# Reshaping a minibinder for a SnoaL-like protein

The binder covered a mixed surface on a SnoaL-like domain-containing protein from a Syntrophomonadaceae bacterium. Strands and helices of the target presented leucines and aromatic rings, interspersed with arginines and other polar residues. All structures and effects on binding described here were computed rather than measured, and may be mistaken.

Target sequence: MGNEKRENLIIKLAMNFDNDLESKNLEKLPAYFSDDCQIELLGRTLKGREGIGEWLAWLFDNYDELRFVIINVIVKGNILFEEYAFSAVTSDGTKIQSRQAEVIEFDQCNKIRNLRLYFDRIDFAGNLLQHSVSKQEAATIK

Starting binder, 67 residues: MFKGYPEYMAGAKTVDESIEVTREYIEALREDIEYYKKHGRQSAPLEIQLDIAEILLEMLEEKKAQQ

Computed backbone of the complex, before any changes:
């Protein structure tokens, strides 16, 4: 199998994965991962489909809306690099925004074996601070 | 990711109140992390939330000191 054909498939798998995340498709999402998969969230590890299921259940319970706006996608062999603008809306209308990057390694069956997610924690906290302060200042001005 | 924190903050009207609810959220996260670890569940997502909440608390305390 040529690398070009596999790389095109990997791009399609990543797009389908993002679409299923936005749709909160818990039935399809575990099947994207290998049984022995590992996810690293800023260096902290989740292992196996069970760990993935806990992370996704938490994520979907907490956000009403999720969006991934793709900025760059690069694939070489079995490794995909993805940069995106993440946004989410909580039930109280709070908007979360974060520029993120992820690295995905696929196994020989084109399952995700390793996924590493990166974002800036200080930027994230600063956005939360700005949201809180802006609401308080708006209330005071009234 | 930061699900729950905006809900803790929903009623906070001042920087002092924001600090108080952020400390409450941090305590809740620490209890949940301990519960997950005790019961063999994977706490990494909660640990990330805790890290960010602790940074936010420091930012809030700096803002209070500037008032």

The binder's third helix supplied most of the starting interface. Its Ile48, Ile52, Ile55 and Met59 lay along target residues including Leu42, Phe119, Ile122 and Ala125, while its Glu47 and Asp51 paired with target arginines. Each trial changed the binder, beginning from the running best.

## Trial 1: Gly11Asn

Gly11Asn was predicted to be harmless, and the starting design remained the running best. Neither residue at this first-helix position had a lasting contact with the target, so the added amide apparently had little to contribute.

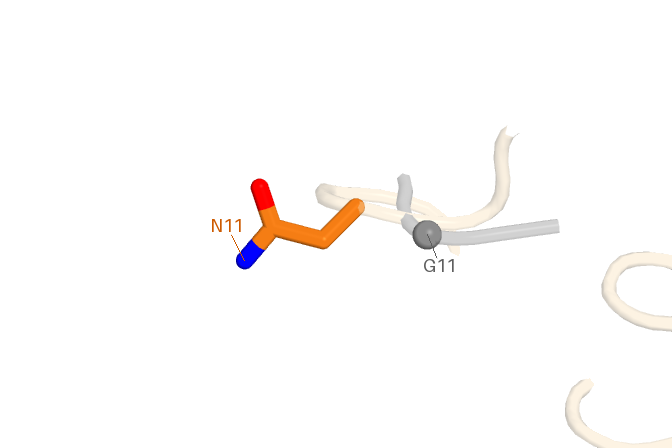
Gly11Asn, with no target residue near enough to draw; close-ups show old side chains in gray, new ones in orange and target residues in blue. In every panel, a dashed line is a polar contact in that particular model; the text follows the consensus of the predictions, so the two can differ.

## Trial 2: Lys13Glu + Thr14Ser + Pro45Val

Lys13Glu + Thr14Ser + Pro45Val ranked about level with the running best and was not kept. In the binder's loop, Glu13 reached target Ala139, and Ser14 retained the hydrogen bond to target Gln136, which used the backbone and needed no particular side chain. In the third helix, Val45 traded target Leu46 and Trp55 for Trp58.

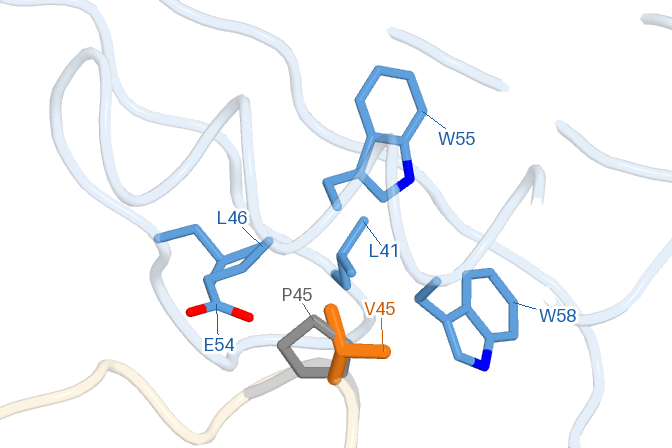
Pro45Val with target Leu41, Leu46, Glu54, Trp55 and Trp58.

## Trial 3: Pro45Ala + Gln49Leu + Asp51Gln

The modelled interface deteriorated with Pro45Ala + Gln49Leu + Asp51Gln, and these third-helix changes were dropped. Neutral Gln51 hydrogen-bonded to target Leu42 and Arg121 but gave up aspartate's salt bridges to Arg44 and Arg121. Ala45 lost target Leu46, and Leu49 stayed against target Trp58. Losing the charge pairs was a plausible cost, although this trial could not separate the three changes.

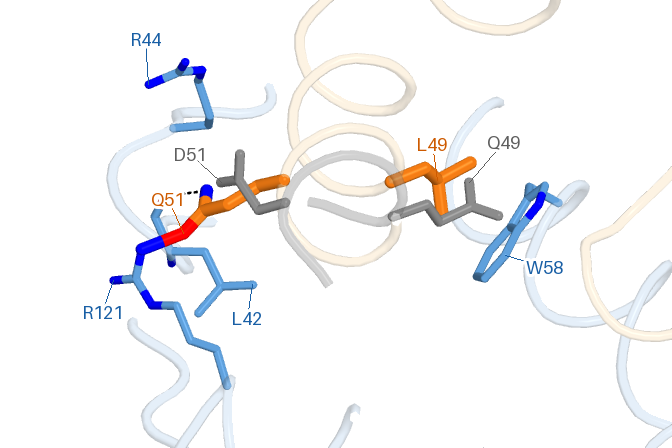
Asp51Gln and Gln49Leu with target Leu42, Arg44, Trp58 and Arg121.

## Trial 4: Ser18Asp

Ser18Asp left the ranking essentially unchanged and was set aside. From the second helix, aspartate hydrogen-bonded to target Ser132 and Gln136, as serine had. Both side chains can accept hydrogen bonds, which may explain why either served.

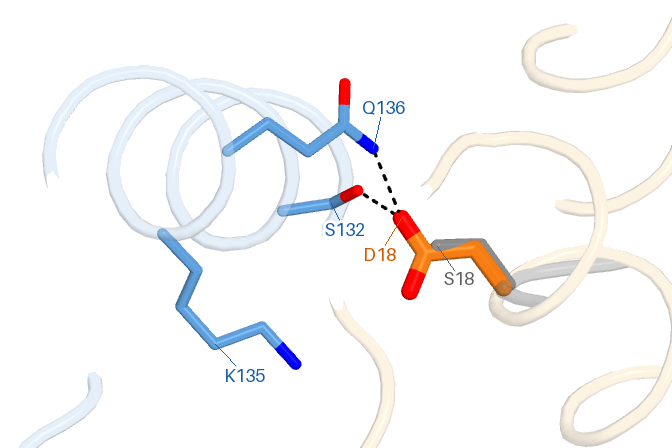
Ser18Asp with target Ser132, Lys135 and Gln136.

## Trial 5: Lys13Ser + Arg41Glu + Leu46Tyr

Lys13Ser + Arg41Glu + Leu46Tyr was predicted to weaken binding and was discarded. Reversing the charge at binder loop position 41 removed a salt bridge to target Glu54. Tyr46 settled against target Trp58, which leucine had only grazed, and Ser13 remained peripheral. An acid near target Glu54 may have been unfavorable, but hydrogen bonds to target Gln136 also disappeared, leaving the cause uncertain.

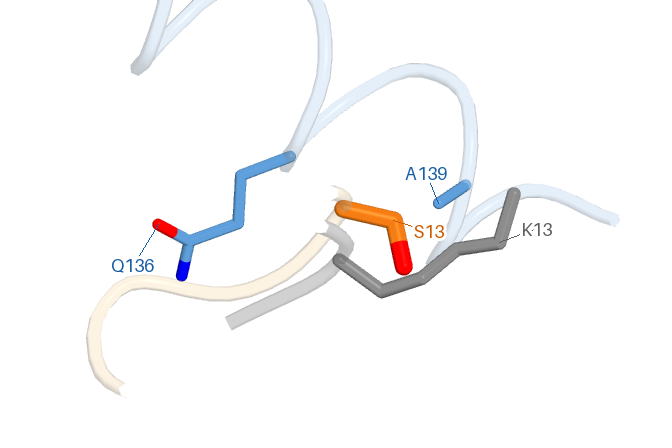
Lys13Ser with target Gln136 and Ala139.

## Trial 6: Lys3Arg + Arg41Phe + Ile48Leu

Together, Lys3Arg + Arg41Phe + Ile48Leu were expected neither to help nor to hurt, and none was kept. Leu48 still touched target Leu41 and Leu42 but exchanged Arg44 for Phe119, while Arg3 only skimmed the surface. Phe41 lost the salt bridge to target Glu54, suggesting that this pair was dispensable or that new contacts offset its loss.

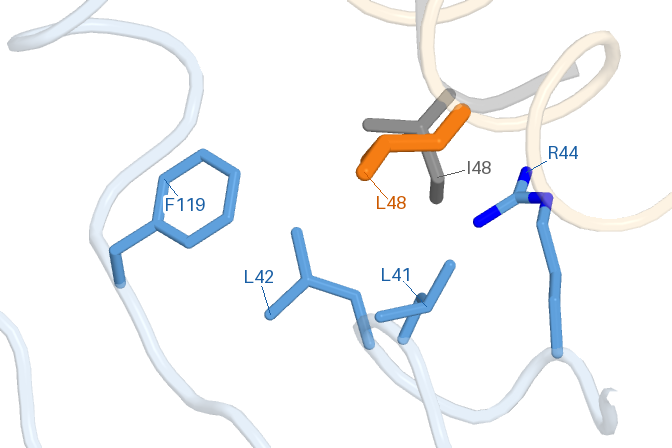
Ile48Leu with target Leu41, Leu42, Arg44 and Phe119.

## Trial 7: Tyr8Phe

Tyr8Phe ranked alongside the running best and did not replace it. Neither ring engaged the target from this first-helix position, so removing the hydroxyl cost no interface contact.

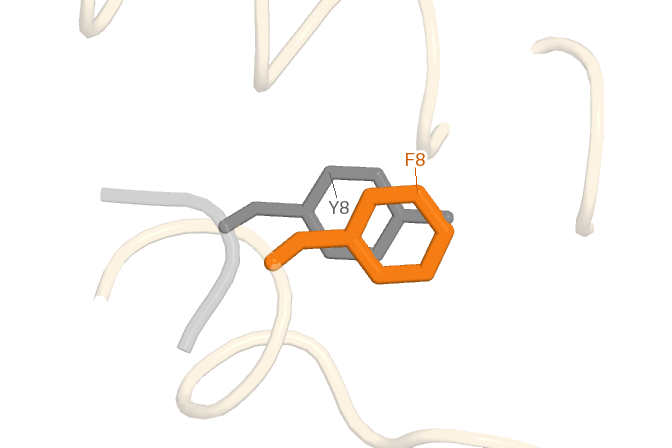
Tyr8Phe, with no target residue close enough to show.

## Trial 8: Pro45Val

On its own, Pro45Val was predicted to be harmless, and proline stayed. Valine kept the contact with target Leu46 and moved from Trp55 to Trp58. As trial 2 had suggested, this hydrophobic patch seemed to accept either compact nonpolar residue.

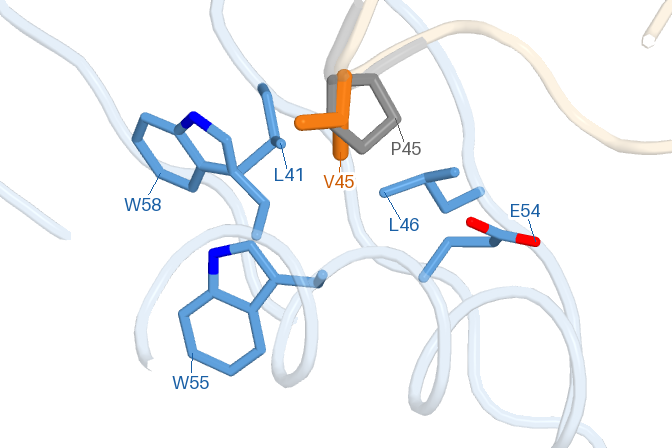
Pro45Val beside target Leu41, Leu46, Glu54, Trp55 and Trp58.

## Trial 9: Lys3Arg

Lys3Arg made no appreciable difference to the ranking and was not adopted. Lysine in the binder's N-terminal loop had only brushed target Asn62, and arginine preserved the charge without finding a stable partner.

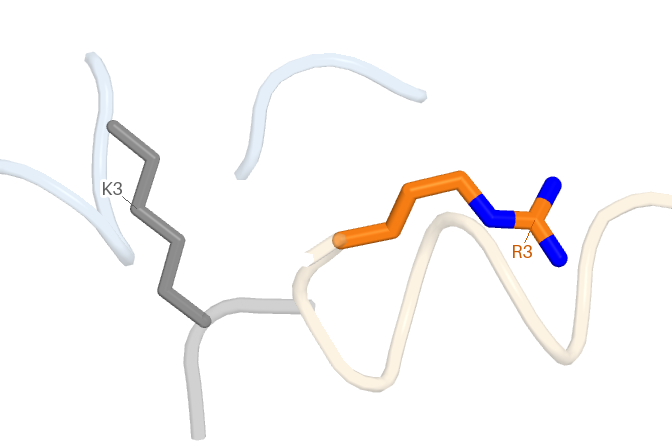
Lys3Arg, with the old binder overlaid on the new pose and no target residue near enough to draw.

## Trial 10: Phe2Met

With Phe2Met, the modelled interface was about as good as before, so the running best stood. Phenylalanine had made only glancing contact with target Trp58, and methionine made none that lasted. In this pose there was apparently little to lose.

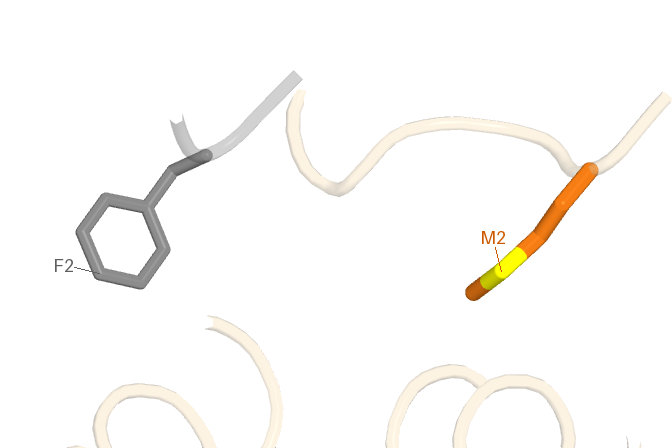
Phe2Met, with the old binder overlaid on the new pose and no target residue within drawing range.

## Trial 11: Gln49Leu

Gln49Leu ranked lower and was rejected. Both residues rested on target Trp58, so a more hydrophobic neighbor for that ring was no automatic gain. Binder Ala12 lost a backbone hydrogen bond to target Gln136, but neutral trials had lost it too, and the contacts did not explain the decline. This change may also have contributed to the result of trial 3.

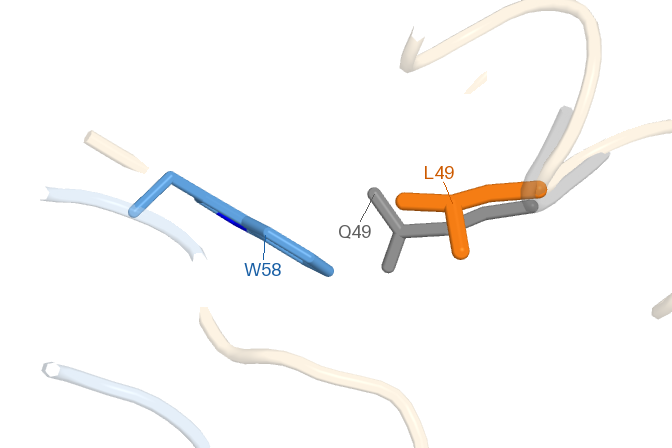
Gln49Leu with target Trp58.

## Trial 12: Tyr5Pro + Gly11Asn + Lys63Tyr

Tyr5Pro + Gly11Asn + Lys63Tyr was predicted to strengthen binding and became the running best. Late in the third helix, binder Tyr63 kept lysine's contact with target Val133, offering it a broad ring. Pro5 lay at the fringe of target Asn62, whereas tyrosine had grazed Leu128, and Asn11 still had no partner. Backbone hydrogen bonds rearranged around target Lys135 and Gln136.

Since Gly11Asn alone had been neutral, a stiffer N-terminal loop or better aromatic packing seemed likelier explanations, though neither was tested separately.

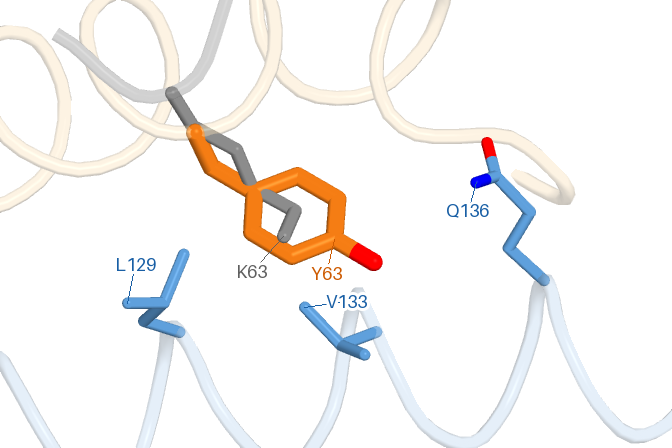
Lys63Tyr with target Leu129, Val133 and Gln136.

## Trial 13: Tyr36Arg + Glu47Asp + Ile52Glu

Tyr36Arg + Glu47Asp + Ile52Glu was expected to hurt and was not carried forward. Binder Ile52 had nestled among target Phe119, Arg121, Phe124 and Ala125, whereas glutamate touched only Arg121. The shorter Asp47 lost its salt bridge to target Arg44, while Arg36 in the second helix gained one to target Glu54. Placing a charge in a largely hydrophobic site was a likely cost, but was not isolated.

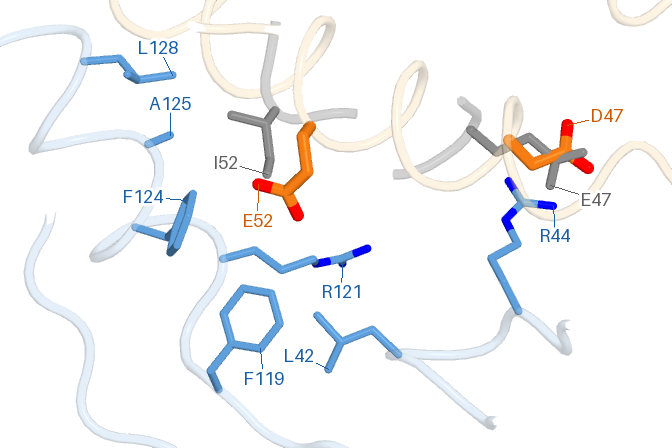
Ile52Glu and Glu47Asp with target residues including Arg44, Phe119, Arg121, Phe124 and Ala125.

## Trial 14: Ala10Met

The modelled interface improved with Ala10Met, which joined the running best. Alanine in the first helix had scarcely reached target Asp92 and Lys135. Methionine's long, flexible side chain lay against target Thr94, His131 and Ser132, and its backbone hydrogen-bonded to Lys135.

The binder also shifted, bringing its Met1 against target Leu21, Trp55 and Leu59. The benefit may therefore have come both from local packing and from this more distant hydrophobic contact.

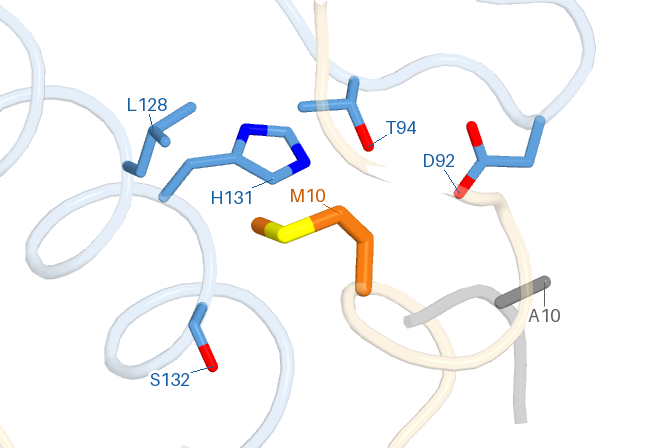
Ala10Met with target Asp92, Thr94, Leu128, His131 and Ser132, the old binder overlaid on the new pose.

## Trial 15: Pro5Ala + Tyr36Phe + Ile48Leu

Pro5Ala + Tyr36Phe + Ile48Leu ranked lower and was dropped. Ala5 lost proline's packing against target Leu128 and its backbone hydrogen bond to Asn62. Leu48 exchanged target Leu41 and Arg44 for Phe119, position 36 remained out of contact, and binder Met1 lost several partners. Ile48Leu had appeared in a neutral combination, which pointed tentatively to a loosened N-terminal loop, although the pose had since changed.

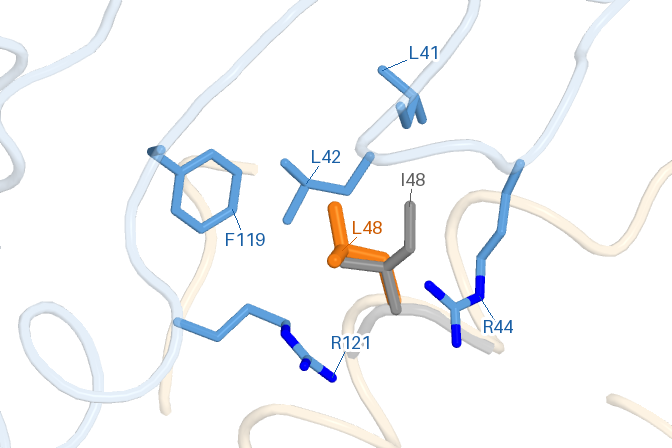
Ile48Leu with target Leu41, Leu42, Arg44, Phe119 and Arg121.

## Trial 16: Gly4Lys

Gly4Lys was predicted to be harmful, so glycine stayed. Its backbone had hydrogen-bonded to target Asn62 and Tyr63, whereas lysine engaged target Asp61. The pose shifted, and binder Met1 left target Leu21, Trp55 and Leu59. Glycine's small size and backbone freedom probably let the loop follow this surface closely.

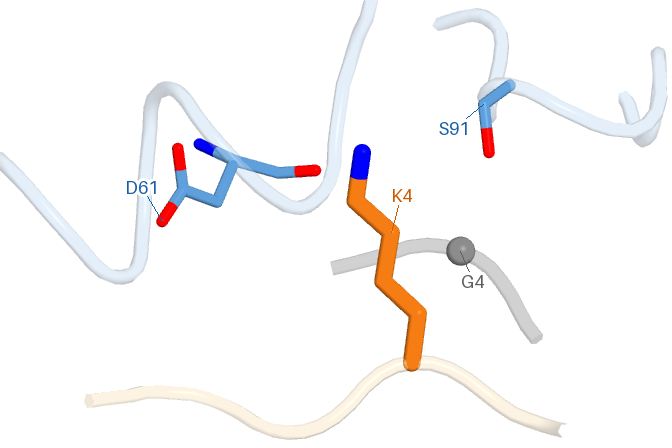
Gly4Lys with target Asp61 and Ser91, the old binder overlaid on the new pose.

## Trial 17: Met9Val

Met9Val ranked higher and was kept. Neither side chain had a lasting target contact from this first-helix position. Binder Asn11 gained a hydrogen bond to target Asp92, while binder Phe2, Pro5 and Met10 gave up some interactions. The effect was presumably indirect, and the contacts offered no clear explanation.

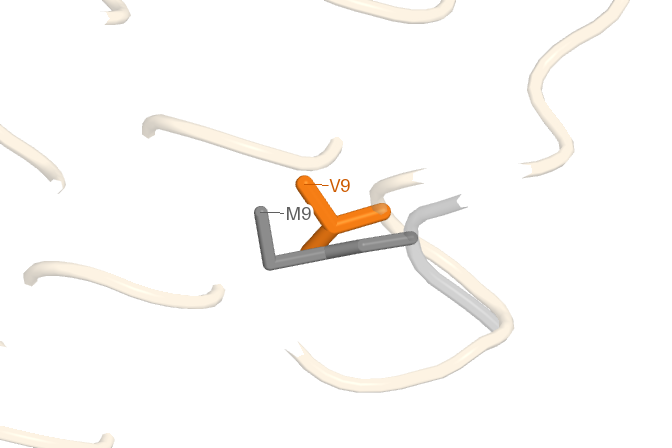
Met9Val, with no target residue close enough to show.

## What this target wants from a binder

The best design overall came from trial 17. It carried Tyr5Pro + Met9Val + Ala10Met + Gly11Asn + Lys63Tyr and ranked far higher than the start, with a confidently predicted interface.

Final binder: MFKGPPEYVMNAKTVDESIEVTREYIEALREDIEYYKKHGRQSAPLEIQLDIAEILLEMLEEYKAQQ

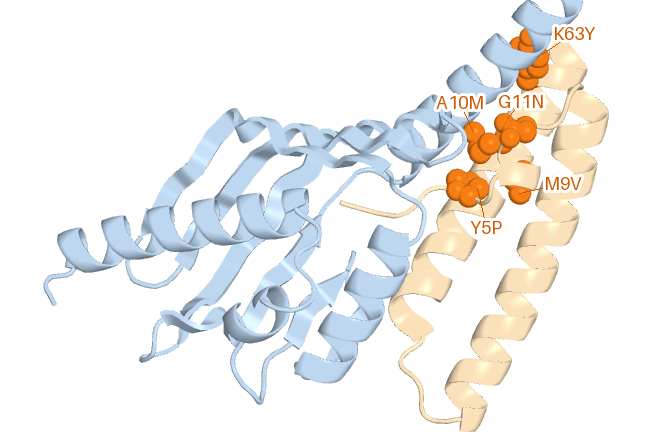
The final complex, with the target pale blue, the binder pale orange and side chains that differ from the start as orange spheres.

The predictions favored a third helix with nonpolar side chains at binder positions 48, 52, 55, 56 and 59, flanked by Glu47 and Asp51 to meet the target's arginines. Glutamine was preferred to leucine at 49, proline or valine suited 45, and tyrosine at 63 belonged to a helpful combination.

At the binder's other end, they favored Met1 and Phe2 against the target's hydrophobic and aromatic residues, glycine at 4 and probably proline at 5. In the first helix, they preferred valine at 9 and a long nonpolar side chain at 10, which in the final model reached target Thr94, Leu128 and His131.

The clearest predicted changes to avoid were Gly4Lys and Gln49Leu. Evidence from combined changes also argued against acids at binder positions 41 and 52, and against breaking the salt bridges to target Arg44 and Arg121.